Reading a nanobody interface, mutation by mutation

The starting design is a nanobody of 116 residues, modelled against a reverse transcriptase zinc-binding domain-containing protein from Camelineae, or possibly just one domain of it.

Target sequence: MMKWIGGATGTCVLCDNNIETRDHLFFSCPFVSEIWAVIAKGIFKDKYSTDWSQLLDHVSNANQTQLESYLSRSAFQATVYTIWGERNGRRHGEEPHSTTLLTTWIDKHIRNKISTIRRMGDRRYDEAYQAWLISRT

Starting nanobody: EVQLVESGGGQVETGGSLRLSCQASGSGAEPIKEAWFRQRPGKEREFVATIFLVGGFTTYGSSVKGRFTISRDNAKSTVYLQMNSLKPEDTAVYYCYAEDIDGESWGQGTQVTVSS

Backbone model:
């Protein structure tokens, strides 16, 4: 779990317009929500939200099928990690990356992850790749 | 806690090459990304190269693009910086950086000196 020191840490480096908080960064920030919408809407459907607490409740929910749980948790984790890395990168003087590029990175990561699991013979995920492709908008 | 140890620094002539290594040790979460930074004499620390574990993508600072290559050996938990066509302006202390879900780690630094 990410360590968050207090509440605000100053102005958000991703949008330059709001105070950075956990709830802003995940996922109401305009920069972040653009990425999240592309990644998550097809997976979360009517449970799609930019609210951290609602998303966390959903990905923890036992009522999801194994496939739904895998895809929603994979999308959630990969996006959180990518955003955190971009946020820290900008603080350390790395060149900013566009929402389009970061979205592409997340998509390719999840495709590769699914492909690796299938090649290892875990048949529980045989349909995951097709479900992921269908969920892309 | 993750410990980062750089090696491979030294003195080299202009136009030469060096390869830096950064070995991660200790128990910790999988890295989100790993990077190299450098601090040139009298300057602030600056970004050199990054490798993201999500997707394996790499990015570079504009002054090193095309000359430096970051790579990772996952089995050895080691990240490398291949530095080619070195210039006197590349003289700096080079720092390894790693980031995971629990925080950031920095190496102690390794000196690279490029002579004319």
């Amino acid at each position: 779990m990410m360590k968050w020191i207090g509440g605000a840490t100053g102005t958000c480096v991703l949008c330059d317009n709001n105070i950075e908080t956990r709830d802003h960064l995940f996922f109401s920030c305009p920069f972040v929500s653009e990425i999240w919408a592309v990644i998550a809407k097809g997976i979360f459907k009517d449970k799609y939200s930019t609210d951290w607490s609602q998303l966390l409740d959903h990905v923890s929910n036992a009522n999801q099928t194994q496939l739904e749980s895998y895809l929603s948790r994979s999308a959630f984790q990969a996006t959180v990690y990518t955003i955190w890395g971009e946020r820290n990168g900008r603080r350390h003087g790395e060149e900013p990356h566009s929402t389009t590029l970061l979205t592409t990175w997340i998509d390719k990561h999840i495709r590769n992850k699914i492909s690796t699991i299938r090649r290892m013979g875990d048949r529980r995920y045989d349909e995951a790749y097709q479900a992921w492709l269908i969920s892309r908008t | 806690e993750v410990q980062l140890v750089e090696s491979g620094g030294g003195q080299v002539e202009t136009g030469g090459s060096l390869r830096l290594s950064c070995q991660a040790s200790g128990s910790g979460a999988e890295p989100i990304k790993e990077a190299w930074f450098r601090q040139r004499p009298g300057k602030e620390r600056e970004f050199v190269a990054t490798i993201f574990l999500v997707g394996g993508f790499t990015t570079y600072g504009s002054s090193v693009k095309g000359r430096f290559t970051i790579s990772r050996d996952n089995a050895k938990s080691t990240v490398y910086l291949q530095m080619n066509s070195l210039k006197p302006e590349d003289t700096a202390v080079y720092y390894c950086y790693a980031e995971d879900i629990d925080g950031e780690s920095w190496g102690q630094g390794t000196q690279v000196t490029v002579s004319s």

All structures and binding changes here come from computation, with nothing measured. Residues are numbered sequentially along each chain, without an antibody numbering scheme.

The nanobody sits on a largely helical surface. CDR1 meets the target's Tyr81, Trp84, Gly85 and Glu94, CDR2 lies along its Trp105 and His109, and CDR3 reaches its N-terminus, Asn88 and His92. Framework residues Phe37 and Phe47 rest against target His92 and Glu94. Each variant mutates the running best, initially this design.

What does Lys33Asn/Phe57Tyr/Asp100Gly do? Lys33 hydrogen-bonds to the target's Gly85 backbone and forms a salt bridge with its Glu94. Phe57 lies against target Trp105 and Lys108, while Asp100 grazes target Trp84.

Result: Computed binding goes down sharply, and no reliable pose emerges. Losing the salt bridge may contribute, but the mutations cannot be judged separately.

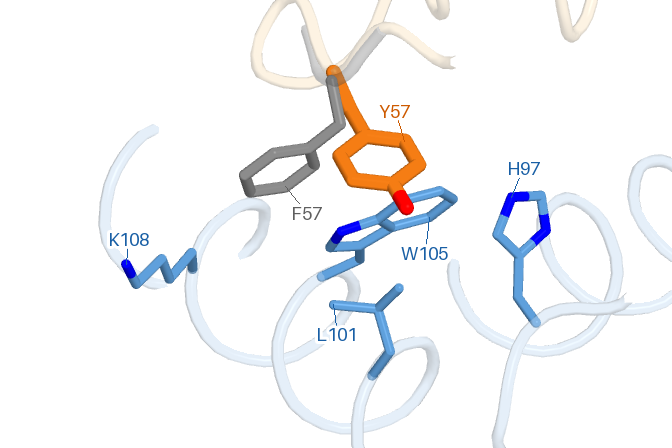
Phe57Tyr, overlaid on the earlier pose near target His97, Leu101, Trp105 and Lys108, with the old side chain gray, the new one orange and target residues blue. Throughout, dashed lines are the polar contacts of just the one model drawn; a bond that most other predictions lack is treated as absent in the text.

How about Ile32Glu/Gly55Ile/Tyr97Asp? Ile32 contacts the target's Tyr81 and Trp84, the Gly55 backbone hydrogen-bonds to its His109, and Tyr97 leans on its His92.

Result: This is a much poorer predicted binder, with no dependable placement. Putting charges where nonpolar surfaces met could be costly, though no single mutation can be blamed.

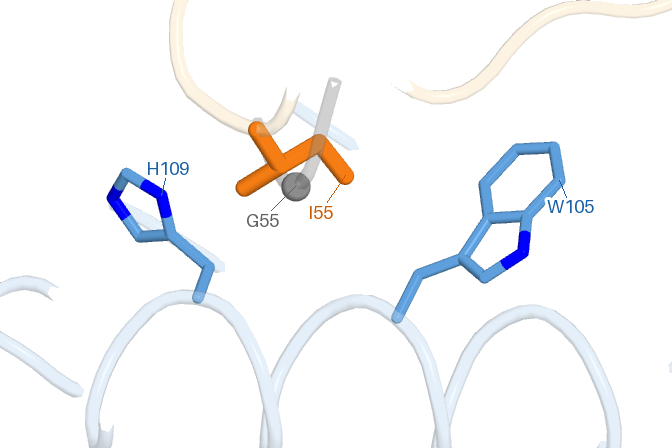
Gly55Ile, overlaid on the earlier pose beside target Trp105 and His109.

Now take Phe57Arg alone. What happens when arginine replaces the ring lying against target Trp105 and Lys108?

Result: The mutation is predicted to destabilize the complex greatly, leaving the pose uncertain. A positive charge may be unwelcome so near the target's lysine.

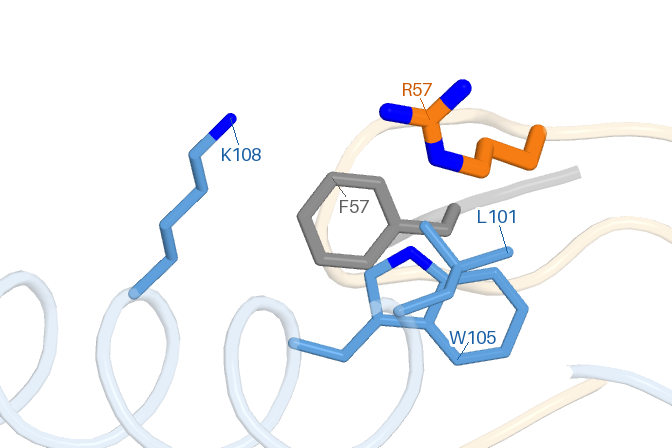
Phe57Arg with target Leu101, Trp105 and Lys108.

What follows from Ile32Thr, which puts a smaller, more polar residue against the target's Tyr81 and Trp84?

Result: Computed binding goes up substantially, and this becomes the running best. Thr32 keeps only the Tyr81 contact, but target Trp84 gains a backbone hydrogen bond with the binder's Asp100 and a contact with its Ile101. The smaller side chain plausibly lets CDR3 settle closer.

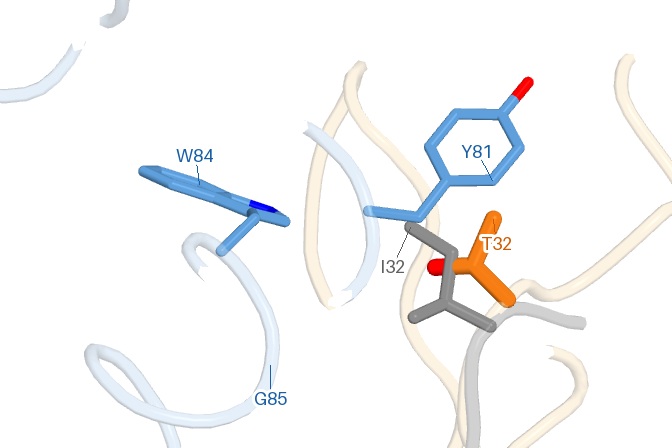
Ile32Thr with target Tyr81, Trp84 and Gly85.

And Phe57Pro, which sets a compact ring where phenylalanine meets target Trp105 and Lys108?

Result: Predicted binding is about the same, so the running best stands. Pro57 touches Trp105 but not Lys108, and binder Ile101 loses target Met2. An aromatic ring seems dispensable at 57.

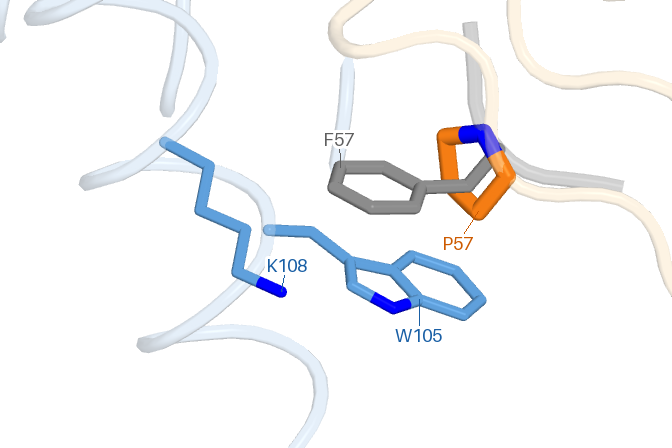
Phe57Pro with target Trp105 and Lys108.

Where does Leu53Gln/Phe57Tyr/Glu104Arg lead? Leu53 only brushes the target's His109, Phe57 contacts its Trp105 and Lys108, and Glu104 hydrogen-bonds to its His92.

Result: The variant is a far poorer predicted binder and cannot be placed with confidence. Charge reversal at 104 is a suspect, but it is not tested alone.

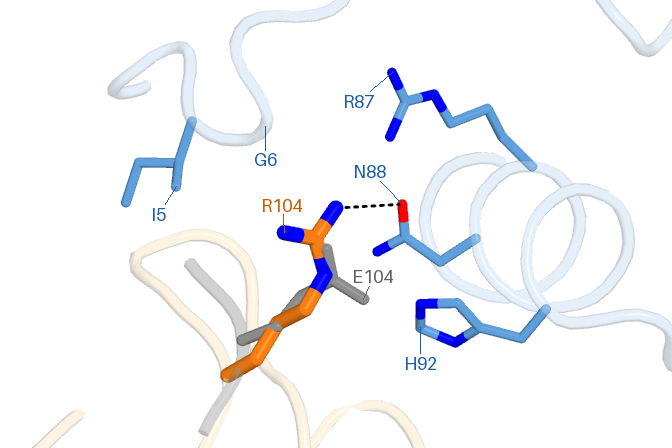
Glu104Arg with target Ile5, Gly6, Arg87, Asn88 and His92.

Glu99 in CDR3 rests against the target's Asn88 and hydrogen-bonds to it. What is the effect of Glu99Asn?

Result: Computed binding falls steeply, and no trustworthy pose remains. Asparagine is shorter and uncharged, so it may be unable to maintain that bond.

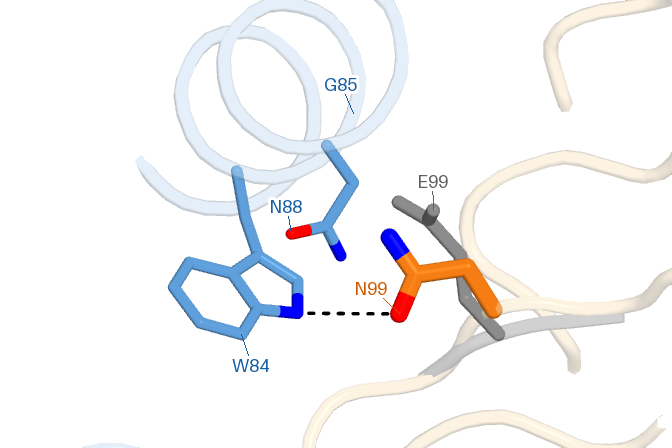
Glu99Asn with target Trp84, Gly85 and Asn88.

What of Thr32Ile/Glu99Asn/Glu104Gln? Thr32 touches target Tyr81, while the glutamates hydrogen-bond to target Asn88 and His92, respectively.

Result: The set is predicted to destabilize the complex severely, with no convincing pose. It undoes the earlier gain at 32 and repeats Glu99Asn, so it reveals little about Gln104.

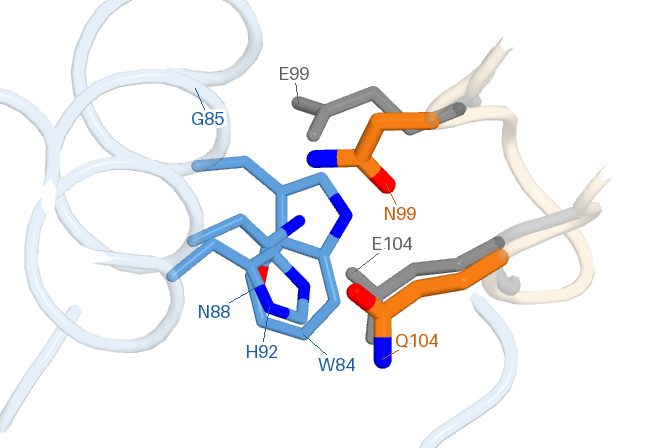
Glu99Asn and Glu104Gln, overlaid on the earlier pose with target Trp84, Gly85, Asn88 and His92.

Ile101 nestles among the target's Met2, Tyr81 and Trp84. How does its isomer fare in Ile101Leu?

Result: Computed binding is essentially unchanged, and isoleucine stays. Leu101 keeps those partners and adds target Val80, while binder Glu104 lies closer against target His92. Extra contacts do not necessarily bring a predicted gain.

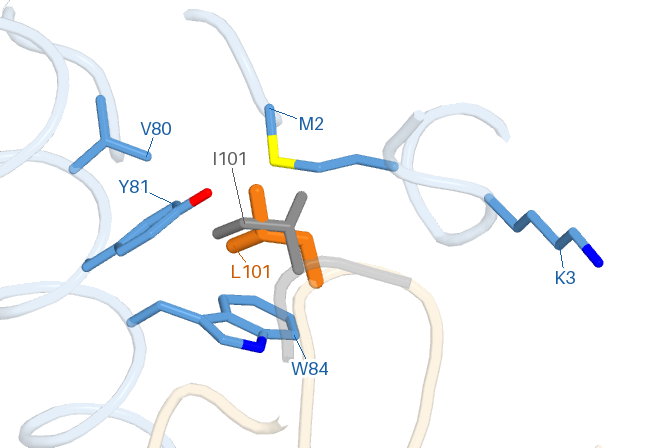
Ile101Leu with target Met2, Lys3, Val80, Tyr81 and Trp84.

What about Ile101Val, which shortens that same side chain beside target Met2, Tyr81 and Trp84?

Result: The prediction again holds roughly level, and the mutation is not kept. Val101 retains only Tyr81, suggesting that this position tolerates aliphatic side chains of differing reach.

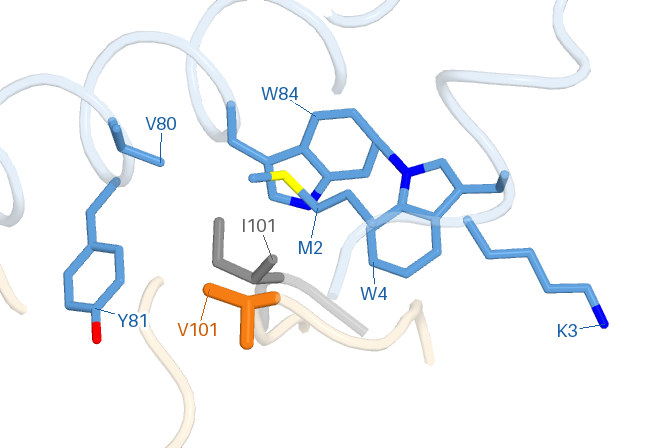
Ile101Val with target Met2, Lys3, Trp4, Val80, Tyr81 and Trp84.

In CDR2, Phe52 lies against the target's Gly85 and Trp105. What does Phe52Trp bring?

Result: The mutation is predicted to stabilize the complex and is carried forward. Trp52 keeps both partners and adds target Thr82 and Glu86, while binder Leu53 gains target Tyr81. Glycine leaves an open patch on a helix, which the broader ring probably covers more fully.

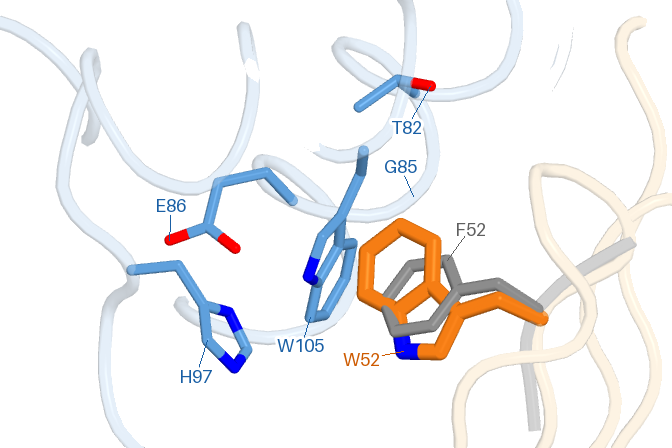
Phe52Trp with target Thr82, Gly85, Glu86, His97 and Trp105.

How does the loop respond to Val54Ile/Gly55His/Phe57Leu? Val54 now touches the target's Ile106 and His109, Gly55 makes its backbone hydrogen bond to His109, and Phe57 meets target Trp105 and Lys108.

Result: This is a better predicted binder and becomes the running best. Ile54 contacts target Tyr81 and takes over the backbone bond to His109. His55 hydrogen-bonds to target Thr82 and the Trp105 backbone, and fits against Trp105 and Ile106. Leu57 keeps Trp105, although binder Leu53 loses Tyr81 and Thr59 loses Trp105. The new hydrogen bonds may help, but this variant alone cannot assign credit.

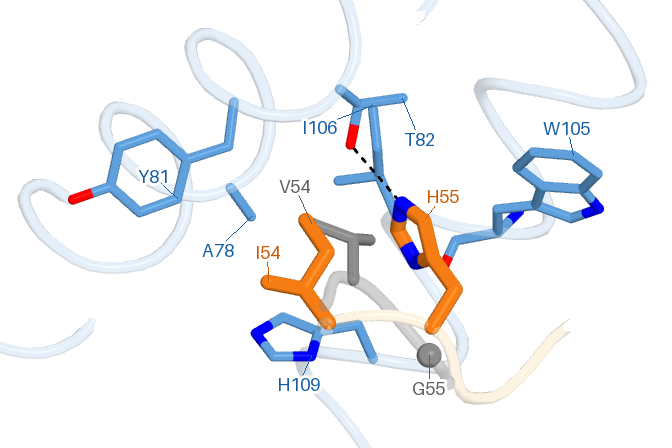
Val54Ile and Gly55His with target Ala78, Tyr81, Thr82, Trp105, Ile106 and His109.

What comes of Thr32Arg/Lys33Arg/Leu57Trp, which enlarges each side chain? Thr32 touches target Tyr81, Lys33 engages target Gly85 and Glu94, and Leu57 rests on target Trp105.

Result: Computed binding goes down. Arg32 still meets Tyr81, Arg33 keeps the salt bridge but loses the Gly85 hydrogen bond, and Trp57 adds target Lys108. Binder His55 loses Ile106 and its bond to the Trp105 backbone, so the added bulk may displace CDR2.

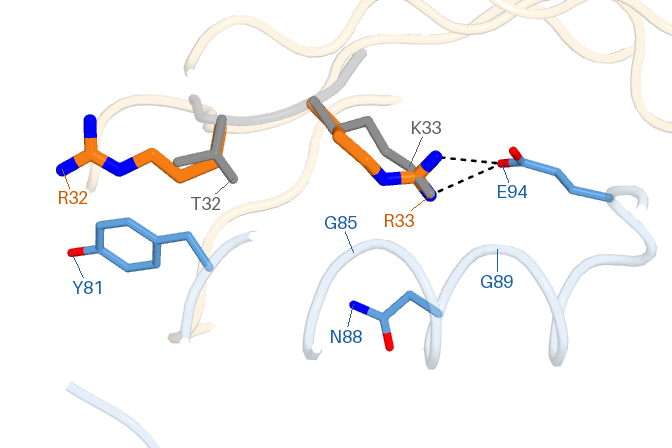
Thr32Arg and Lys33Arg with target Tyr81, Gly85, Asn88, Gly89 and Glu94.

Trp52 spans the target's Thr82, Gly85, Glu86 and Trp105. With that acidic residue nearby, what does Trp52Lys do?

Result: It is predicted to destabilize the complex. Lys52 touches only Trp105 and forms no salt bridge. Binder Thr50 and His55 lose their hydrogen bonds to target Glu94 and Trp105, and Lys33 no longer lies against Gly85, though binder Glu104 gains a salt bridge with target Arg87. A thin, flexible chain apparently cannot replace the broad ring.

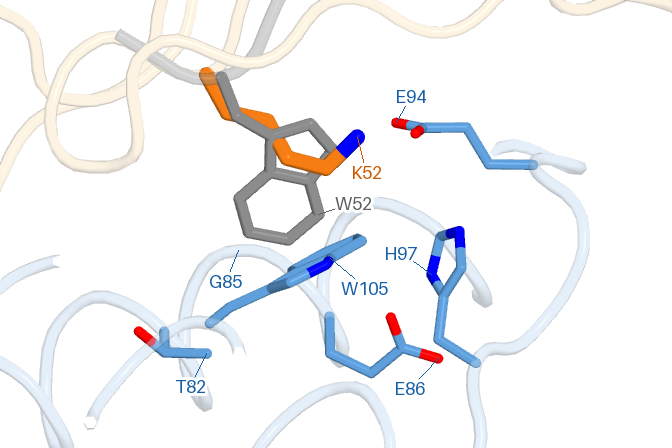
Trp52Lys with target Thr82, Gly85, Glu86, Glu94, His97 and Trp105.

How does Tyr97Arg/Asp100Tyr/Glu104Leu play out? Tyr97 leans on the target's His92, Asp100 has a backbone hydrogen bond with its Trp84, and Glu104 touches its Asn88 and hydrogen-bonds to His92.

Result: Computed binding drops a long way. Arg97 forms a salt bridge with target Glu94, but Tyr100 and Leu104 merely skim Trp84 and His92. Binder Trp106 also loses His92, and His55 loses Ile106 and its Trp105 hydrogen bond. The new charge pair seems unable to offset these combined losses.

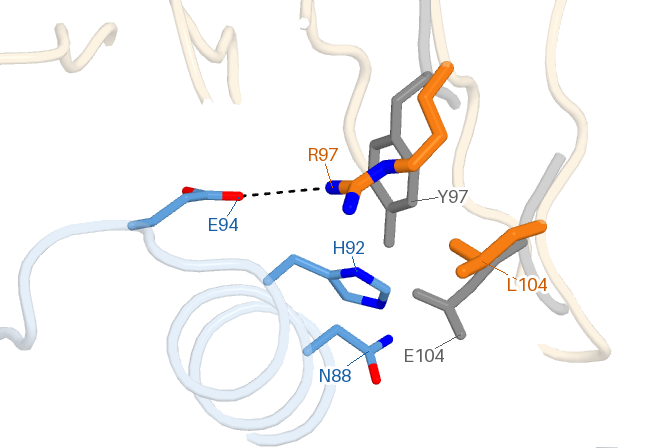
Tyr97Arg and Glu104Leu with target Asn88, His92 and Glu94.

His55 links the target's Thr82 to its Trp105 and Ile106. What happens with His55Gly, which restores the original residue?

Result: The variant is a poorer predicted binder. Gly55 only grazes target His109, while binder Ile54 trades its backbone hydrogen bond for contacts with target Ala78 and His109. This isolates a contribution from histidine, probably through bridging the target's helices.

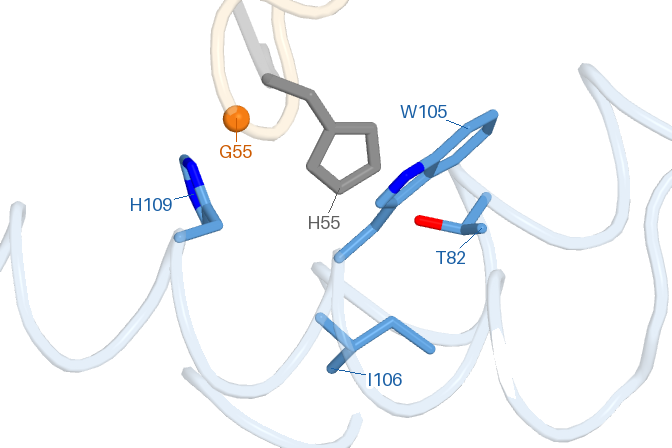
His55Gly with target Thr82, Trp105, Ile106 and His109.

The best design overall carries Ile32Thr/Phe52Trp/Val54Ile/Gly55His/Phe57Leu. It has a confidently modelled interface and is a far better predicted binder than the start.

Final nanobody: EVQLVESGGGQVETGGSLRLSCQASGSGAEPTKEAWFRQRPGKEREFVATIWLIHGLTTYGSSVKGRFTISRDNAKSTVYLQMNSLKPEDTAVYYCYAEDIDGESWGQGTQVTVSS

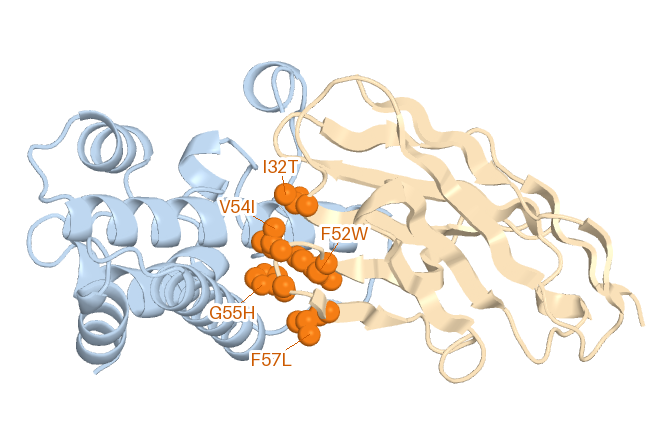
The final complex, with the target pale blue, the binder pale orange and side chains that differ from the start as orange spheres.

So what does this target want? The predictions favor a small threonine at binder position 32 beside target Tyr81, a broad aromatic at 52 over target Gly85, and histidine at 55 between target Thr82 and Trp105. They favor keeping Glu99 against target Asn88. Lys33, Tyr97 and Glu104 also look worth retaining for their contacts with target Glu94 and His92, though they were changed only in combinations. Position 57 accepts several nonpolar side chains, and 101 accepts isoleucine, leucine or valine. The predictions argue against lysine at 52, glycine at 55, arginine at 57 and asparagine at 99, and against trading an established hydrogen-bond network for one new salt bridge.